User: How does a small helical binder fit a surface where greasy side chains lie among charged groups and exposed loop backbone? That is the problem at this site on RspR, an HTH-type transcriptional repressor from Burkholderiales.

Target: MVQRAQTPQRAGADTPKATLSEQAYEYLQNDLLSGAFPPGEKLKPQTLQERYGVGISPIREALMLLSCDGLVTNEGQRGFRVAEASRDDLLDILEARKKIEGELLVDAIKHGDEEWGAQITAAFYKLVHTPLPAPDDIQAANRWELAHRRFHASLISAARSAWLRRIDEQLVRHSERYRRMRFTAPLPKEALARDIVREHQELMEAVLDRDAPRARKLLLAHIDETAQVVAQLLP

Starting binder: GLLTPEEREGLTDDELAEKLKEAVLEQYGEYISQSEYEYFAFSLDYVVDENPDLTPEQYDQAAEHILFLQFLG

Co-folded model of the target and the binder:
């Protein structure tokens, strides 16, 4: 039996450089999100080359894409660094999300049709049928974060401003890395009063009912409660 | 942990998973909804299926982790 333990293989790929860039992007993204590189650390292409077993050109392409995602800071001739992390940065990101997503949600409810509602329902189904990840299971965490991100994006997908939706996508990706940082301290028992399955379900129902004031209130509360829990785990 | 070392001993992985689910209901049932419990149980079953080589202590730690992830939303 032949075992391929580390690198996924893509049968039939005719553009090895693009495929290698996709591999480098995925490897580096997973390491950044899991905390393998501390915030602010310089990312030397040669070190990454050795770590991932791919060439320098795919590494540079991955670094550029991750800089666009906000996980890496491009400092020009000084190279690349892991994006900084802090309590103040997280709270600022979440405040921006509340302002933008609140407006996008109301606009989406105003303009969404039956297809938009069907997409929300499908995204919710996928979210609640995606298992929560075990510790250090990066692939399971990726699957859950994708389902979670797709659900929230579906709620605002009918909003008219493509630029505000794109800005929000960036803010959501920045929020995601905070959520994915490993937390070693147990949560206080008071935090166990949240029911995130119910929070997502009630949010979806308010949106599908076109109850914009209730949907906005639920979304902002959901963001605030997440902010409070995550911020307590950061220095 | 959800269970003591003695409570983990001598169990198959499936038996341990069921005991962990019972412990969650006993210790946290006042704090979690039925849907939240069902999602926890679903997720724990998936961990057991995908991670056959974990120790009983590691399964207990994974169960606690999964339970508390729901509060990070």

Expert: It has to cover the nonpolar patches while giving buried polar groups a partner. All structures and outcomes here come from comparing computed predictions, not from measurement. Positions up to 73 are the binder's, and higher numbers are the target's.

User: Good or bad for predicted binding: L69Y/G73A?

Expert: Good, by a large margin. In helix 3, L69 lies against the target's L132 and P133, whereas tyrosine meets P133 and W144 and hydrogen-bonds to E145. At the tail, alanine also touches W144, and its backbone bonds to H222 and T226 instead of H148. This candidate alone cannot divide the credit, and both substitutions carry forward.

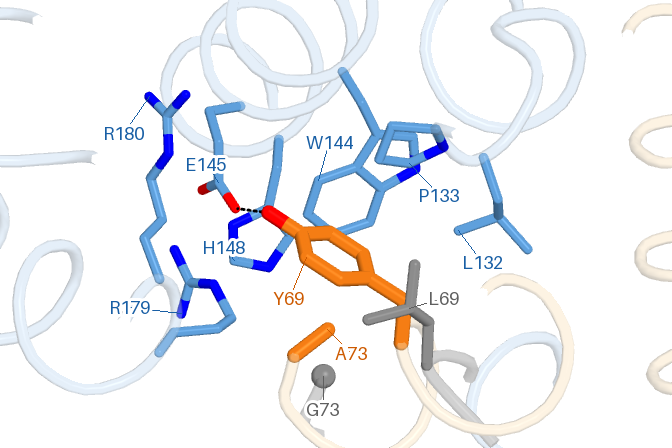
L69Y/G73A near the target's P133, W144, E145 and H148, with old side chains gray, new ones orange and target residues blue. Dashes in these pictures mark polar contacts in a single prediction; a bond that most other predictions lack is treated as absent in the text.

User: So if I introduce Q70F, does predicted binding go down?

Expert: Yes, it drops sharply. Q70 in helix 3 touches L132, and phenylalanine adds I196 and V197. Elsewhere, binder S35 loses its hydrogen bond to D195. The ring may crowd the interface, but the contacts don't clearly explain so large a loss. Glutamine stays.

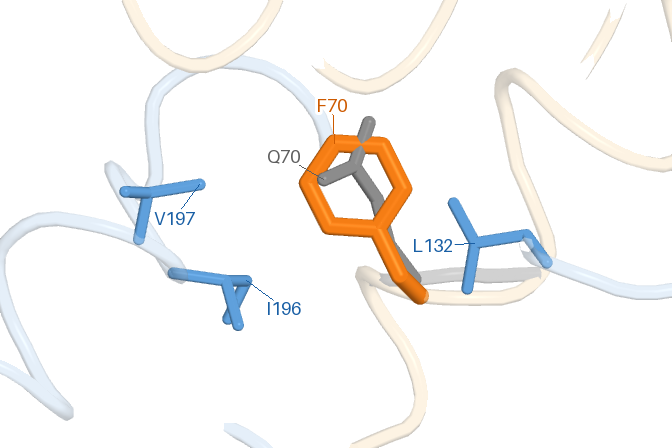
Q70F with the target's L132, I196 and V197.

User: I'm tempted to drop Y31D/Y39K from the panel. Would that mean missing a better predicted binder?

Expert: No, it is expected to bind about the same, so both tyrosines stay. Y31 in helix 1 rests against K189 and L192, while aspartate only grazes L192. In helix 2, lysine preserves Y39's contact with L132 and hydrogen bonds to the L127 and T130 backbone. It loses W144 and V197 but bonds to the V128 backbone, which may compensate.

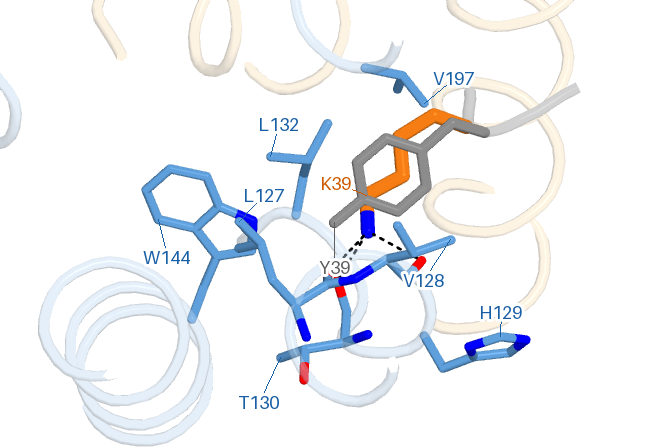
Y39K with the target's L127, V128, T130, L132, W144 and V197.

User: Does V47F weaken or strengthen the modelled grip on the target?

Expert: It strengthens it in the prediction, and joins the best design so far. Either side chain reaches A134 from helix 2, but with phenylalanine, binder I66 also meets A134, and H65 and F68 meet F183. The larger residue may help seat neighboring helix 3.

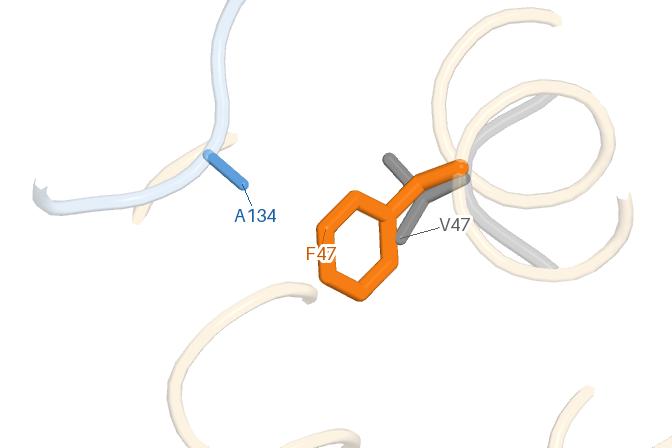
V47F beside the target's A134.

User: Is going back with A73G good or bad?

Expert: Neither, for predicted binding. Glycine gives up the W144 contact, and its backbone bonds to H148 and H222 instead of T226. The tail seems able to switch partners, which suggests that L69Y supplies most of the earlier gain. Alanine stays.

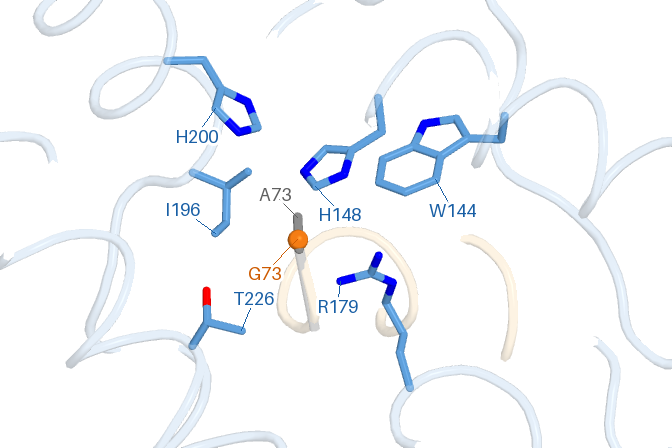
A73G with the target's W144, H148 and T226.

User: If I introduce Q61I, does binding fall in the model?

Expert: No, it is predicted to hold steady. Both side chains merely brush P135 from helix 3, so extra hydrophobicity probably has little to cover. Q61 stays.

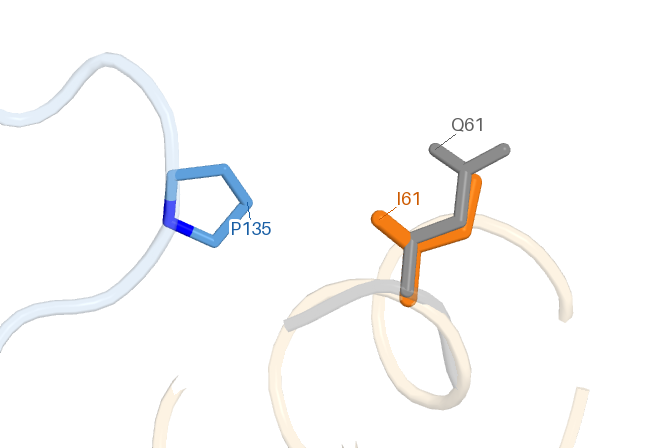
Q61I beside the target's P135.

User: Would I miss a better candidate by skipping F68V?

Expert: No, drop it; predicted binding declines. From helix 3, F68 spans F183, P186, L187 and L192, while valine reaches only L187. It appears too short to cover this nonpolar patch, and its branched shape also suits helices less well.

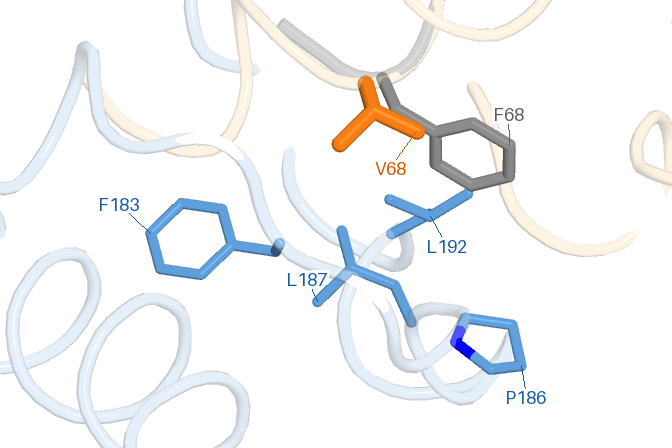
F68V with the target's F183, P186, L187 and L192.

User: Does Y31V loosen or tighten the computed grip?

Expert: Neither, the computed grip is essentially unchanged. Valine maintains tyrosine's contacts with K189 and L192, so the ring seems dispensable. The best design so far retains Y31.

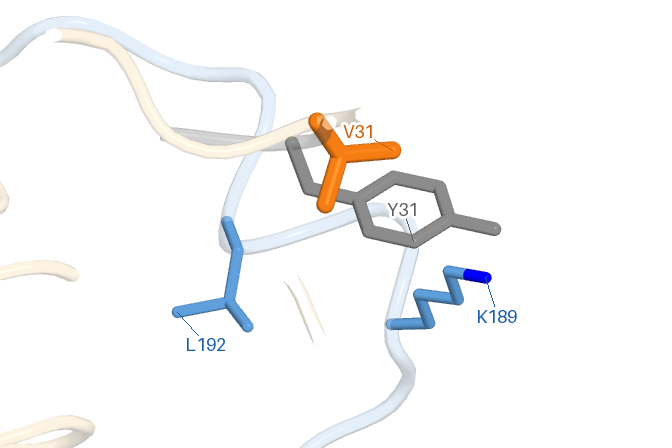
Y31V with the target's K189 and L192.

User: Good or bad: Y31D/F42S?

Expert: Neither good nor bad for predicted binding, and it is not adopted. Aspartate still touches L192 and here forms a salt bridge with K189. In helix 2, F42 covers H129 and P131, whereas serine finds no lasting partner. The effects may cancel, or both may be small.

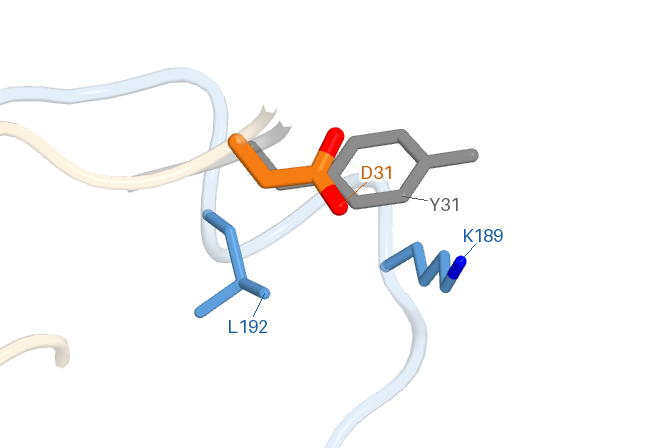
Y31D with the target's K189 and L192.

User: So with S43N, does expected binding go down?

Expert: Yes, it is expected to drop, so serine stays. S43 in helix 2 nestles against P131 and L132 and hydrogen-bonds to the L132 backbone. Asparagine keeps the L132 interactions but loses P131, and binder Y39 loses its bonds to the L127 and T130 backbone. Even modest extra bulk may disturb the fit along this loop.

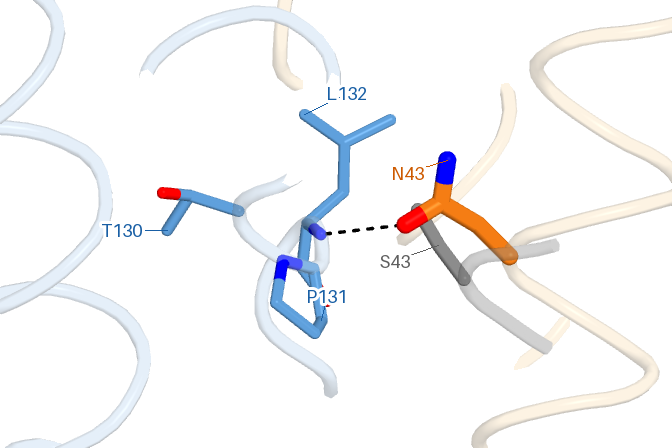
S43N with the target's T130, P131 and L132.

User: I'm tempted to leave out E36R/E64M. Would I miss an improvement?

Expert: No, leave it out; modelled binding declines. E36 in helix 2 bonds to the I196 backbone but sits near the similarly charged D195. Arginine bonds instead to the backbone of A191, L192 and R194. Methionine loses E64's contact with P186, and binder H65 and F68 both lose F183. Either substitution could be responsible.

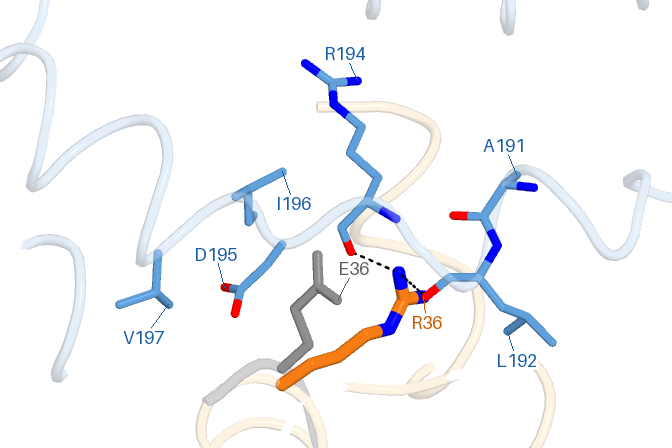
E36R with the target's A191, L192, R194, D195 and I196.

User: Can you advise whether Y69A weakens or strengthens the predicted hold?

Expert: It greatly weakens the predicted hold. Alanine loses the W144 contact and the E145 hydrogen bond, and only skims L132 and P133. Together with the leucine comparison, this suggests that the site rewards a long aromatic side chain with a polar tip. Y69 stays.

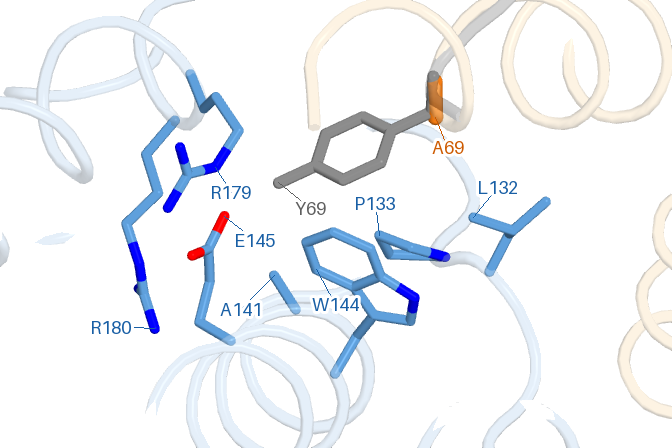
Y69A with the target's L132, P133, W144 and E145.

User: Is E36S good or bad?

Expert: Good for predicted binding, and it enters the best design so far. Serine trades glutamate's bond to the I196 backbone for one to the R194 backbone and removes the negative charge beside D195. Binder S33 now rests against D195, and S35 hydrogen-bonds to it. Relief of repulsion is a plausible cause. Arginine also removes the acid, yet fares worse alongside E64M, so small size may matter too.

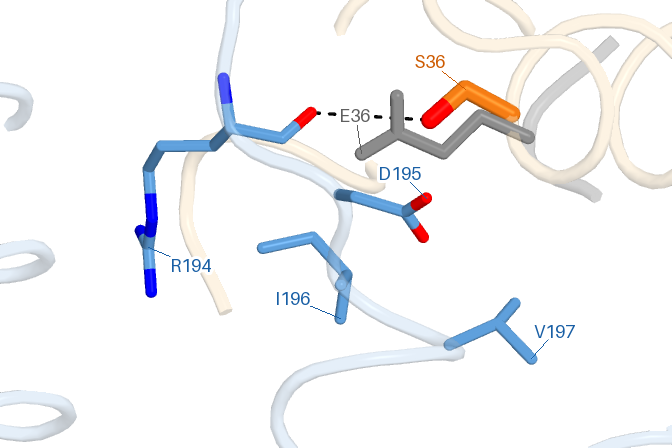
E36S with the target's R194, D195 and I196.

User: If I introduce Y39W/S43F, does computed binding go down?

Expert: Yes, computed binding falls steeply, and neither is kept. Tryptophan still covers L132 and V197 but replaces Y39's hydrogen bonds to L127, T130 and W144 with one to the V128 backbone. Phenylalanine spreads from H129 to L132 without serine's bond to the L132 backbone, and binder F42 loses H129 and P131. Crowding at 43 would agree with S43N, though this pair doesn't isolate it.

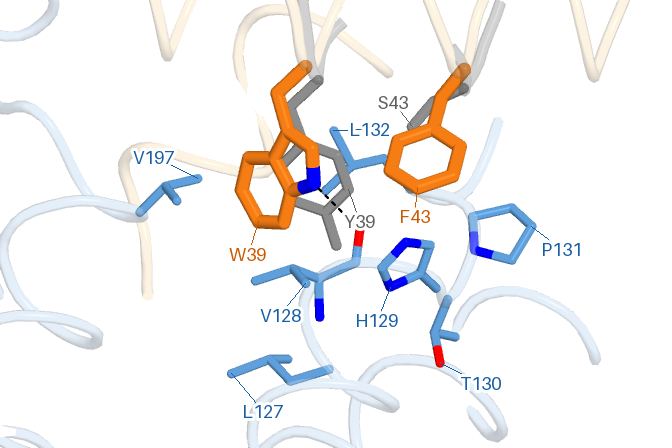
Y39W/S43F with the target's L127 through L132 and V197.

User: Would dropping H65E cost me a better candidate?

Expert: No, it is predicted to bind about the same. H65 in helix 3 touches A134 and P135 and bonds to the P133 backbone. Glutamate keeps only P135 and approaches the negatively charged D136. Small packing gains elsewhere may compensate, but the contacts don't settle why this is tolerated. Histidine stays.

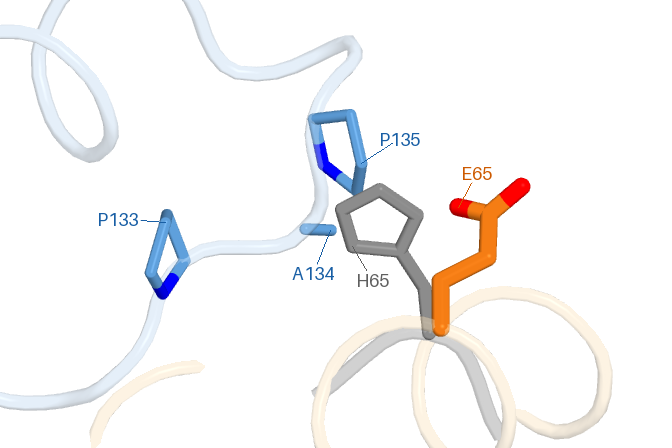
H65E with the target's P133, A134 and P135.

User: Does F68W weaken or strengthen the modelled grip?

Expert: Neither, the modelled grip hardly changes. Tryptophan covers L187 and L192, just as phenylalanine does in the best design so far. Phenylalanine seems large enough, and it stays.

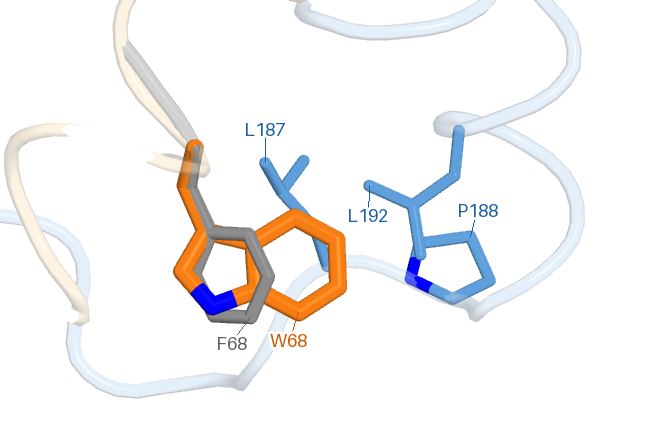
F68W with the target's L187, P188 and L192.

User: Which design ranks best overall?

Expert: The one carrying E36S/V47F/L69Y/G73A. It ranks far above the start, with a confidently predicted interface.

Its sequence: GLLTPEEREGLTDDELAEKLKEAVLEQYGEYISQSSYEYFAFSLDYFVDENPDLTPEQYDQAAEHILFYQFLA

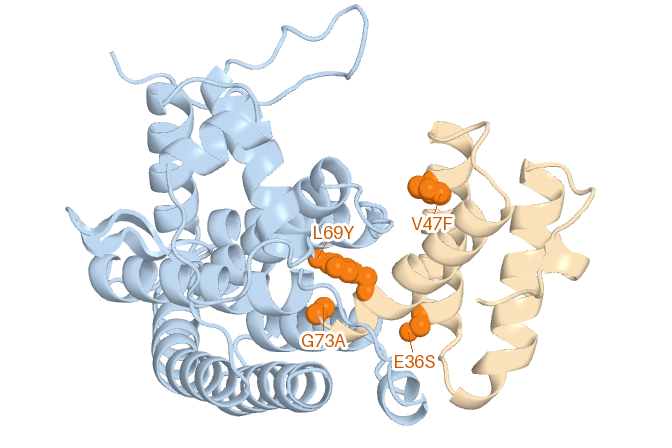
The whole final complex, with the target pale blue, the binder pale orange and the E36S/V47F/L69Y/G73A side chains as orange spheres.

User: What does this target want from a binder?

Expert: The predictions favor tyrosine at binder position 69, reaching the target's W144 and E145, a large aromatic at 68 over L187 and L192, and phenylalanine at 47 beside A134. They favor small polar side chains against the target's loop backbone: serine at 43 by L132, and serine at 36 by R194 and D195. Position 39 seems to suit a donor that reaches the L127 and T130 backbone, as tyrosine and lysine do. Positions 31, 61, 65 and 73 tolerate the substitutions tried, as does 42 when changed with 31.

They disfavor shrinking 68 or 69, enlarging 43, putting phenylalanine at 70 and leaving an acid at 36. Extra hydrophobic contact alone is no guarantee of better predicted binding.